Researcher: The target is a bacterial restriction endonuclease: MKFVTSFKIGQVVSNNDIVSEFKVGNMGGMRRSLTTGTLVIIADHTKSLYDDKYYNQEIHYTGMGKYGDQVLKSQNRTLAESNTNGVEVHLFEVFEPKKYTYQGIVKLVDEPYQEVQKDENKIPRKVWIFPLKKIQYIEEK

The starting antibody Fv, numbered sequentially along each chain, is: VH: QVQLVQSGAEVKKPGASVKVSCKAFGYTFTLHYIHWVRQAPGQGLEWVGWIAGALGLARYAQKFQGRVTMTRDTSISTAYMELSRLRSDDTAVYYCARLQRLGHGSAIYYWGQGTMVTVSS VL: DIQMTQSPSSVSASVGDRVTIACQASQSIFDYLNWYQQRPGKAPQLLIYKASNLESGVPSRFSGSGSGTDFTLTINSLQPEDFATYYCQQYLDMRYTFGGGTKLEIK

Modeller: All structures and effects on binding here are computational predictions, presumably reasonable but not measured.

Researcher: Heavy G105, in CDR-H3, only grazes target D110. Would one anticipate heavy G105T binding less well than the start?

Modeller: No, one would anticipate far better binding, and it becomes the incumbent. Threonine also just grazes target D110, so direct contact doesn't explain the gain. Replacing flexible glycine may steady the loop. Elsewhere, heavy H32 replaces heavy H35 in hydrogen bonding to target E111.

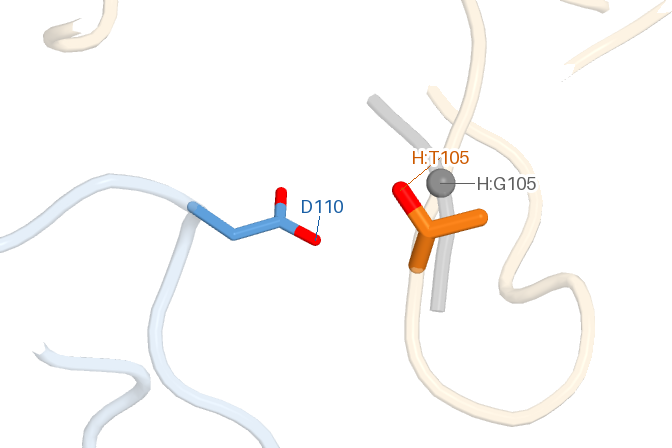
Heavy G105T beside target D110, with the old side chain gray, the new one orange and target residues blue. Each close-up shows one of several predicted models, with close polar atoms joined by dashes; the text goes by what most predictions agree on, which may be fewer bonds.

Researcher: Light Y32 hydrogen bonds to target E58 and touches target V109 and K133, while light M94 lies along target L108 to E111. Should I expect light Y32A+M94I to boost binding?

Modeller: No, expect a steep decline, so the incumbent stays. This design cannot be placed reliably on the target. Losing the tyrosine's ring and hydroxyl could hurt, as could replacing pliable methionine with branched isoleucine, but their effects can't be separated.

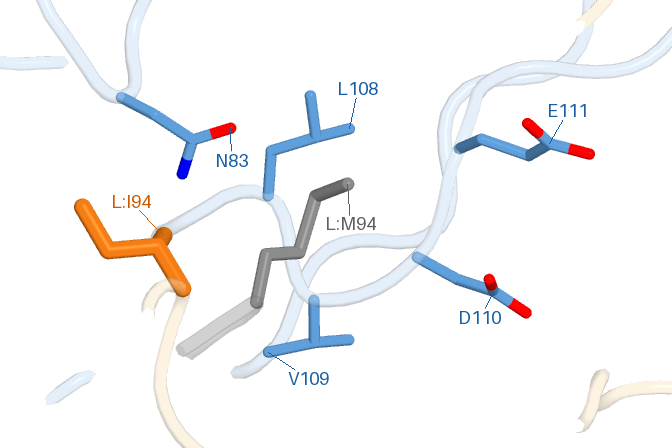
Light M94I, overlaid on the incumbent's pose, with target N83 and L108 to E111.

Researcher: Heavy Y33 rests against target E111 and P112, with a backbone hydrogen bond to the glutamate, which heavy L99 also touches. Would heavy Y33K+L99Y be a step backward?

Modeller: Yes, predicted binding worsens greatly. Both new residues touch target E111, but the backbone bond and proline contact disappear, as does heavy H32's hydrogen bond. Shape may matter more here than offering the glutamate a positive charge, though either change could be responsible.

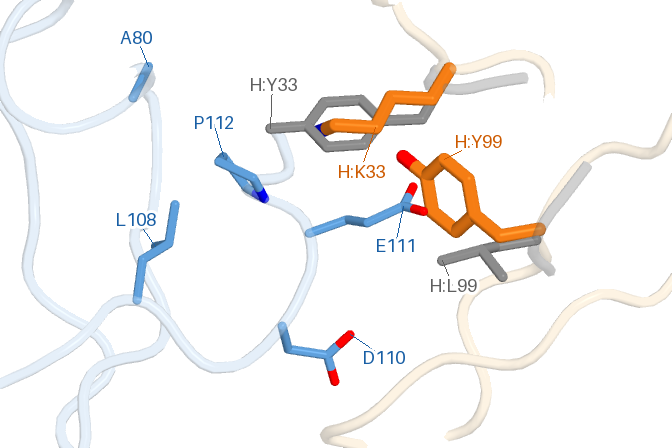
Heavy Y33K+L99Y near target D110, E111 and P112.

Researcher: Light F30, in CDR-L1, leans on target K133, Y137 and I138, while light E55 has no lasting contact. Is light F30D+E55A an improvement over the incumbent?

Modeller: Yes, a predicted improvement, and both changes carry forward. Light D30 forms a salt bridge with target K133, which also gains a hydrogen bond from light Y32 and packing from light L92. Light A55 stays out of steady contact. Pairing the lysine's charge plausibly helps, although neither change is tested alone.

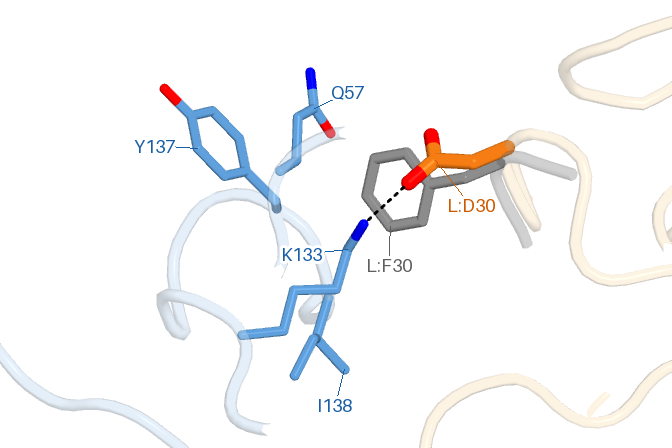
Light F30D with target K133, Y137 and I138.

Researcher: Heavy R101, in CDR-H3, makes a salt bridge with target D110 and touches target Y113. Would one anticipate weaker binding from heavy R101W?

Modeller: Yes, much weaker binding is anticipated, and no trustworthy arrangement of the complex emerges. Tryptophan cannot supply the positive charge, and its rigid bulk may fit poorly.

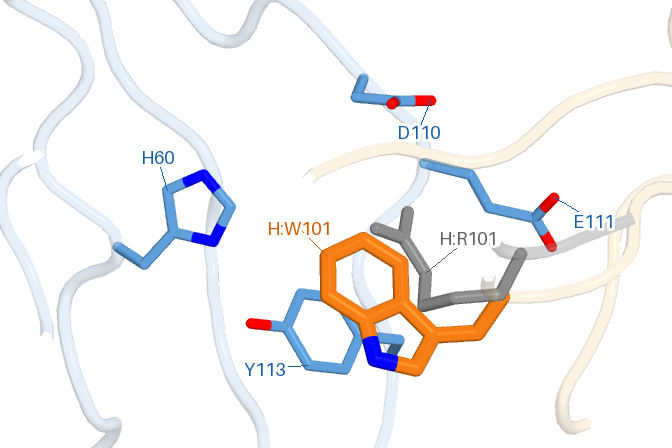
Heavy R101W with target D110, E111 and Y113.

Researcher: Light M94, in CDR-L3, now covers target L108, V109 and D110. Should I expect a boost from light M94R?

Modeller: No, expect a large decline. Arginine keeps those contacts and adds a hydrogen bond to target N83, so its own contacts don't explain this. However, heavy H32 loses its bond to target E111, and heavy L57 leaves target T84. Accommodating a long, charged side chain may disturb the wider interface.

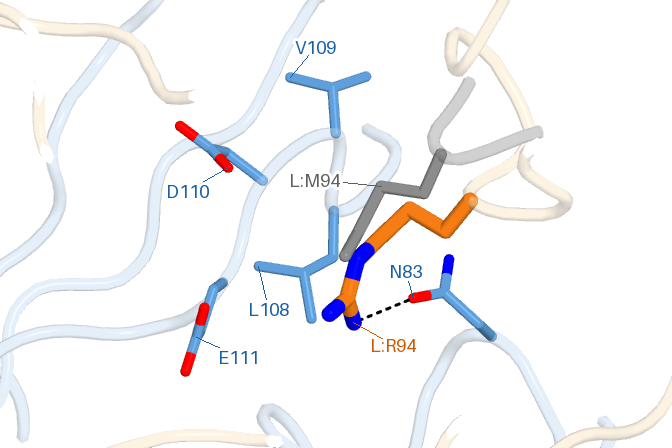
Light M94R with target N83 and L108 to E111.

Researcher: Heavy L57, in CDR-H2, sits against target E81 and T84. Would heavy L57N set this binder back?

Modeller: No, it is a predicted step forward and becomes the incumbent. Asparagine keeps both contacts and hydrogen bonds to target T84, while heavy W50 gains contact with target N83. An amide probably suits this polar patch better than a hydrocarbon.

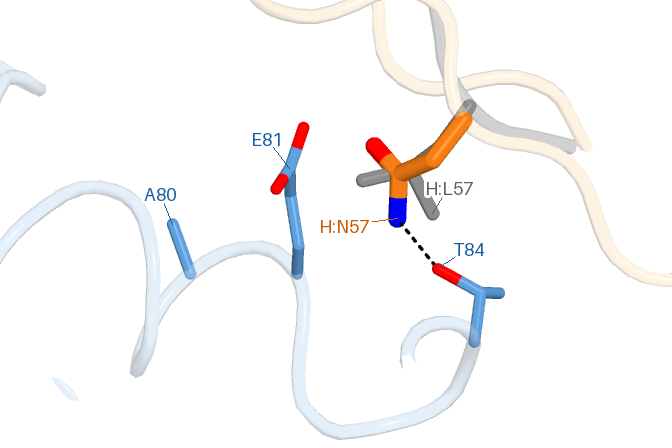
Heavy L57N with target A80, E81 and T84.

Researcher: Nearby, heavy L55 nestles against target L72, R77 and E81. Does heavy L55M improve on the incumbent?

Modeller: No, it is modelled as on par, so leucine stays. Methionine touches the same residues, suggesting that either medium-sized hydrophobic side chain serves.

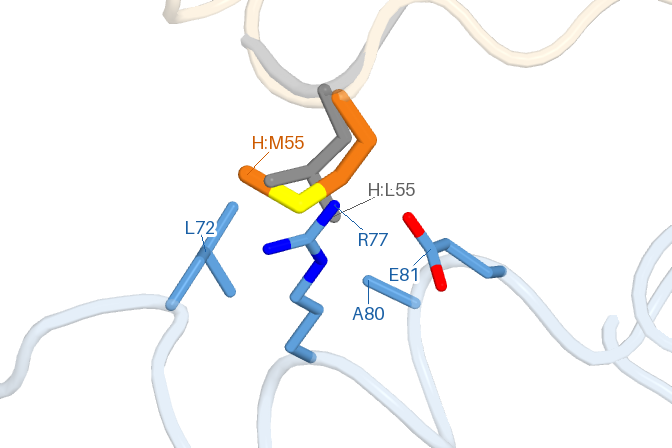
Heavy L55M with target L72, R77 and E81.

Researcher: Heavy L31, in CDR-H1, contacts target Q114 and W128. Would one anticipate heavy L31G binding less well?

Modeller: No, comparable binding is anticipated, and the incumbent stands. Glycine only brushes target P112 and W128, so the leucine's packing apparently contributes little.

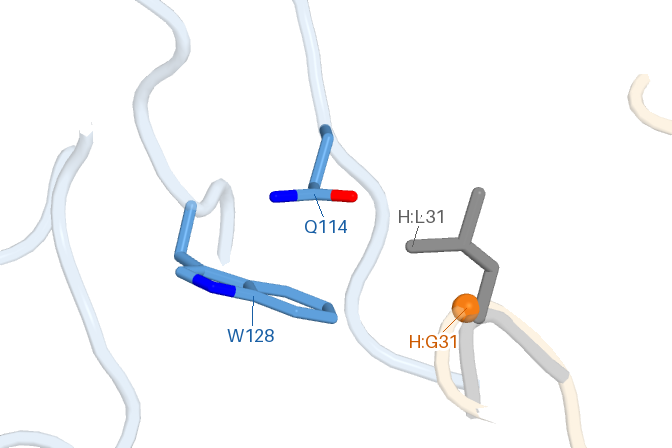
Heavy L31G with target Q114 and W128.

Researcher: Heavy H32 touches target E111 and hydrogen bonds to it. Should I expect heavy H32Y to strengthen binding?

Modeller: No, expect little difference, so histidine stays. Tyrosine hardly reaches target E111, but heavy H35 resumes its hydrogen bond to that glutamate and light M94 settles against it, which may compensate.

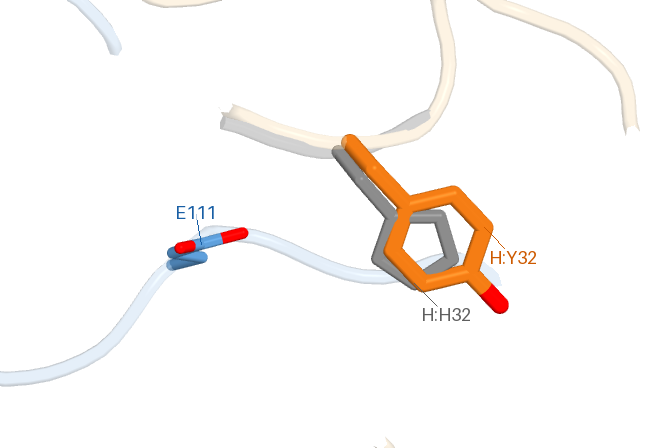
Heavy H32Y beside target E111.

Researcher: Heavy T105 makes glancing contact with target D110. Would heavy T105Y be a step backward?

Modeller: No, the prediction is more like standing still, and threonine remains. Tyrosine only skims target N56 and D110. That such different side chains fare alike fits the idea that the benefit comes from replacing glycine.

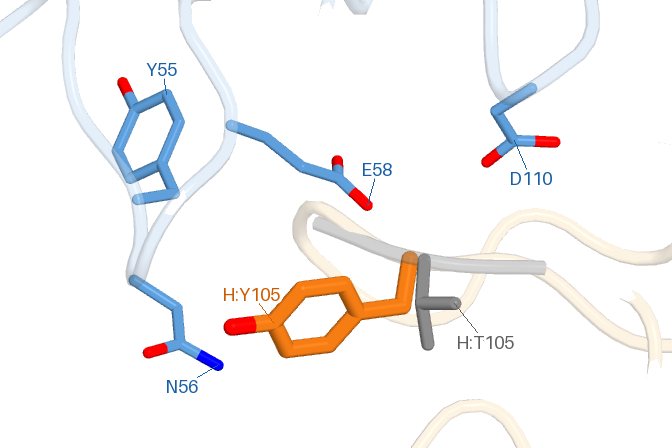
Heavy T105Y with target Y55, N56, E58 and D110.

Researcher: Heavy L31 meets target Q114 and W128, and heavy H104 meets target Y55. Is heavy L31I+H104Y an improvement?

Modeller: No, predicted binding is on par, and neither change is kept. Isoleucine retains only target W128, while tyrosine touches target Y55 and adds H60. The effects may cancel, or both may be small.

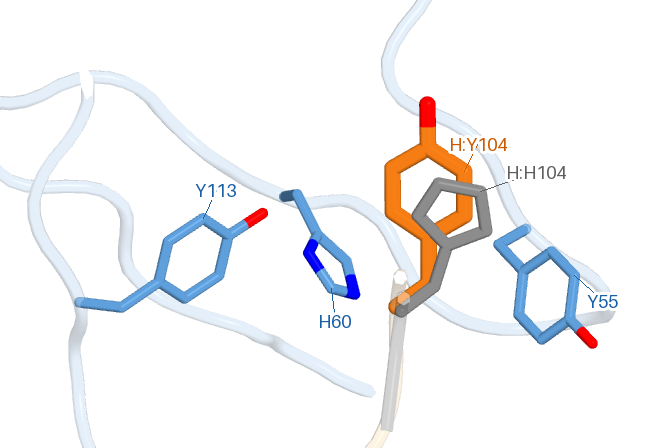
Heavy H104Y with target Y55, H60 and Y113.

Researcher: Light D31 just reaches target N56. Would one anticipate light D31N weakening binding?

Modeller: No, similar binding is anticipated, so aspartate stays. Asparagine has no persistent target contact, suggesting that this charge matters little.

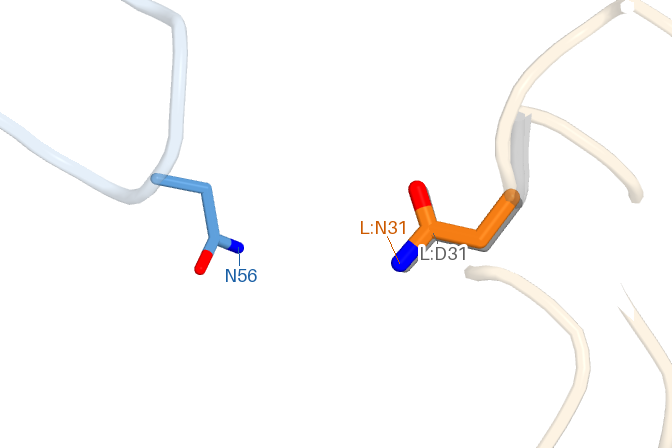
Light D31N beside target N56.

Researcher: Heavy W50 rests on target N83, while heavy N57 touches target E81 and hydrogen bonds to target T84. Should I expect heavy W50Y+N57L to boost binding?

Modeller: No, expect a decline. The smaller tyrosine scarcely meets target N83, and leucine keeps only target E81. Losing the hydrogen bond is a likely cost, consistent with leucine's earlier showing, but the ring replacement may contribute too.

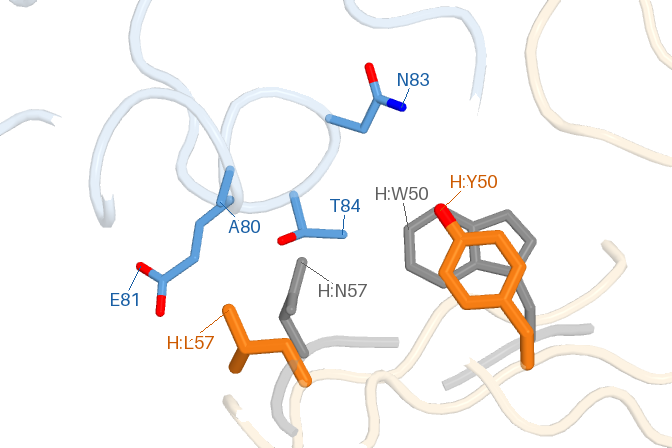
Heavy W50Y+N57L with target E81, N83 and T84.

Researcher: Heavy N57 has that bond to target T84, and light D30 pairs with target K133. Would heavy N57T + light D30F be a step backward?

Modeller: Yes, computed binding worsens. Threonine touches target E81 and T84 but hydrogen bonds to the glutamate instead. Phenylalanine touches target K133 without pairing its charge. The lost salt bridge, the shifted bond or both could be responsible.

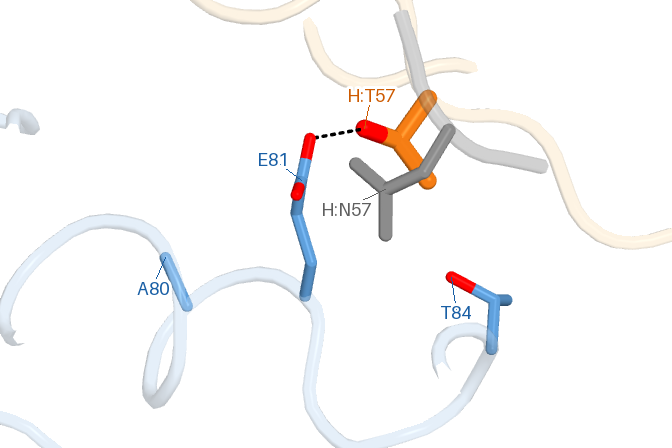
Heavy N57T with target A80, E81 and T84.

Researcher: Which design comes out best, and what does this target want?

Modeller: The best carries heavy L57N+G105T and light F30D+E55A. It has a confidently modelled interface and is predicted to bind far better than the start: VH: QVQLVQSGAEVKKPGASVKVSCKAFGYTFTLHYIHWVRQAPGQGLEWVGWIAGALGNARYAQKFQGRVTMTRDTSISTAYMELSRLRSDDTAVYYCARLQRLGHTSAIYYWGQGTMVTVSS VL: DIQMTQSPSSVSASVGDRVTIACQASQSIDDYLNWYQQRPGKAPQLLIYKASNLASGVPSRFSGSGSGTDFTLTINSLQPEDFATYYCQQYLDMRYTFGGGTKLEIK

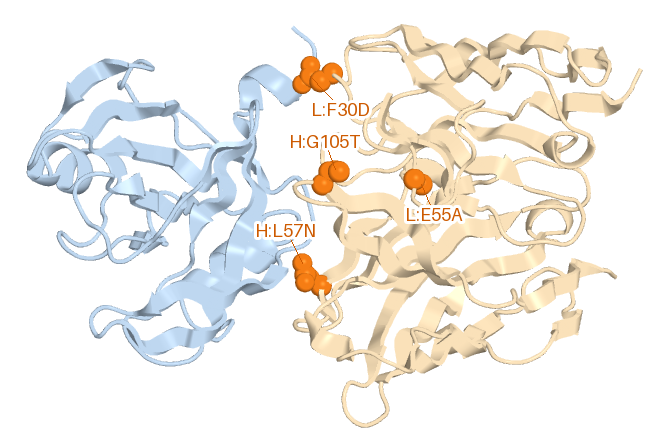
The whole final complex, with the target pale blue, the binder pale orange and side chains that differ from the start as orange spheres.

Modeller: The predictions favor a close fit around target V109 to P112, with arginine at heavy 101 pairing with target D110 and flexible, uncharged methionine at light 94. They also favor an amide at heavy 57 for target T84, and threonine or tyrosine over glycine at heavy 105.

With less certainty, because the changes come in pairs, they favor tyrosine at heavy 33 and leucine at heavy 99 around target E111, and aspartate at light 30 with tyrosine at light 32 around target K133.

Heavy 31, 32, 55 and 104 and light 31 appear tolerant of the alternatives tried. The predictions argue against trading salt bridges for aromatic bulk, putting arginine at light 94, or leaving leucine at heavy 57 to face a polar patch.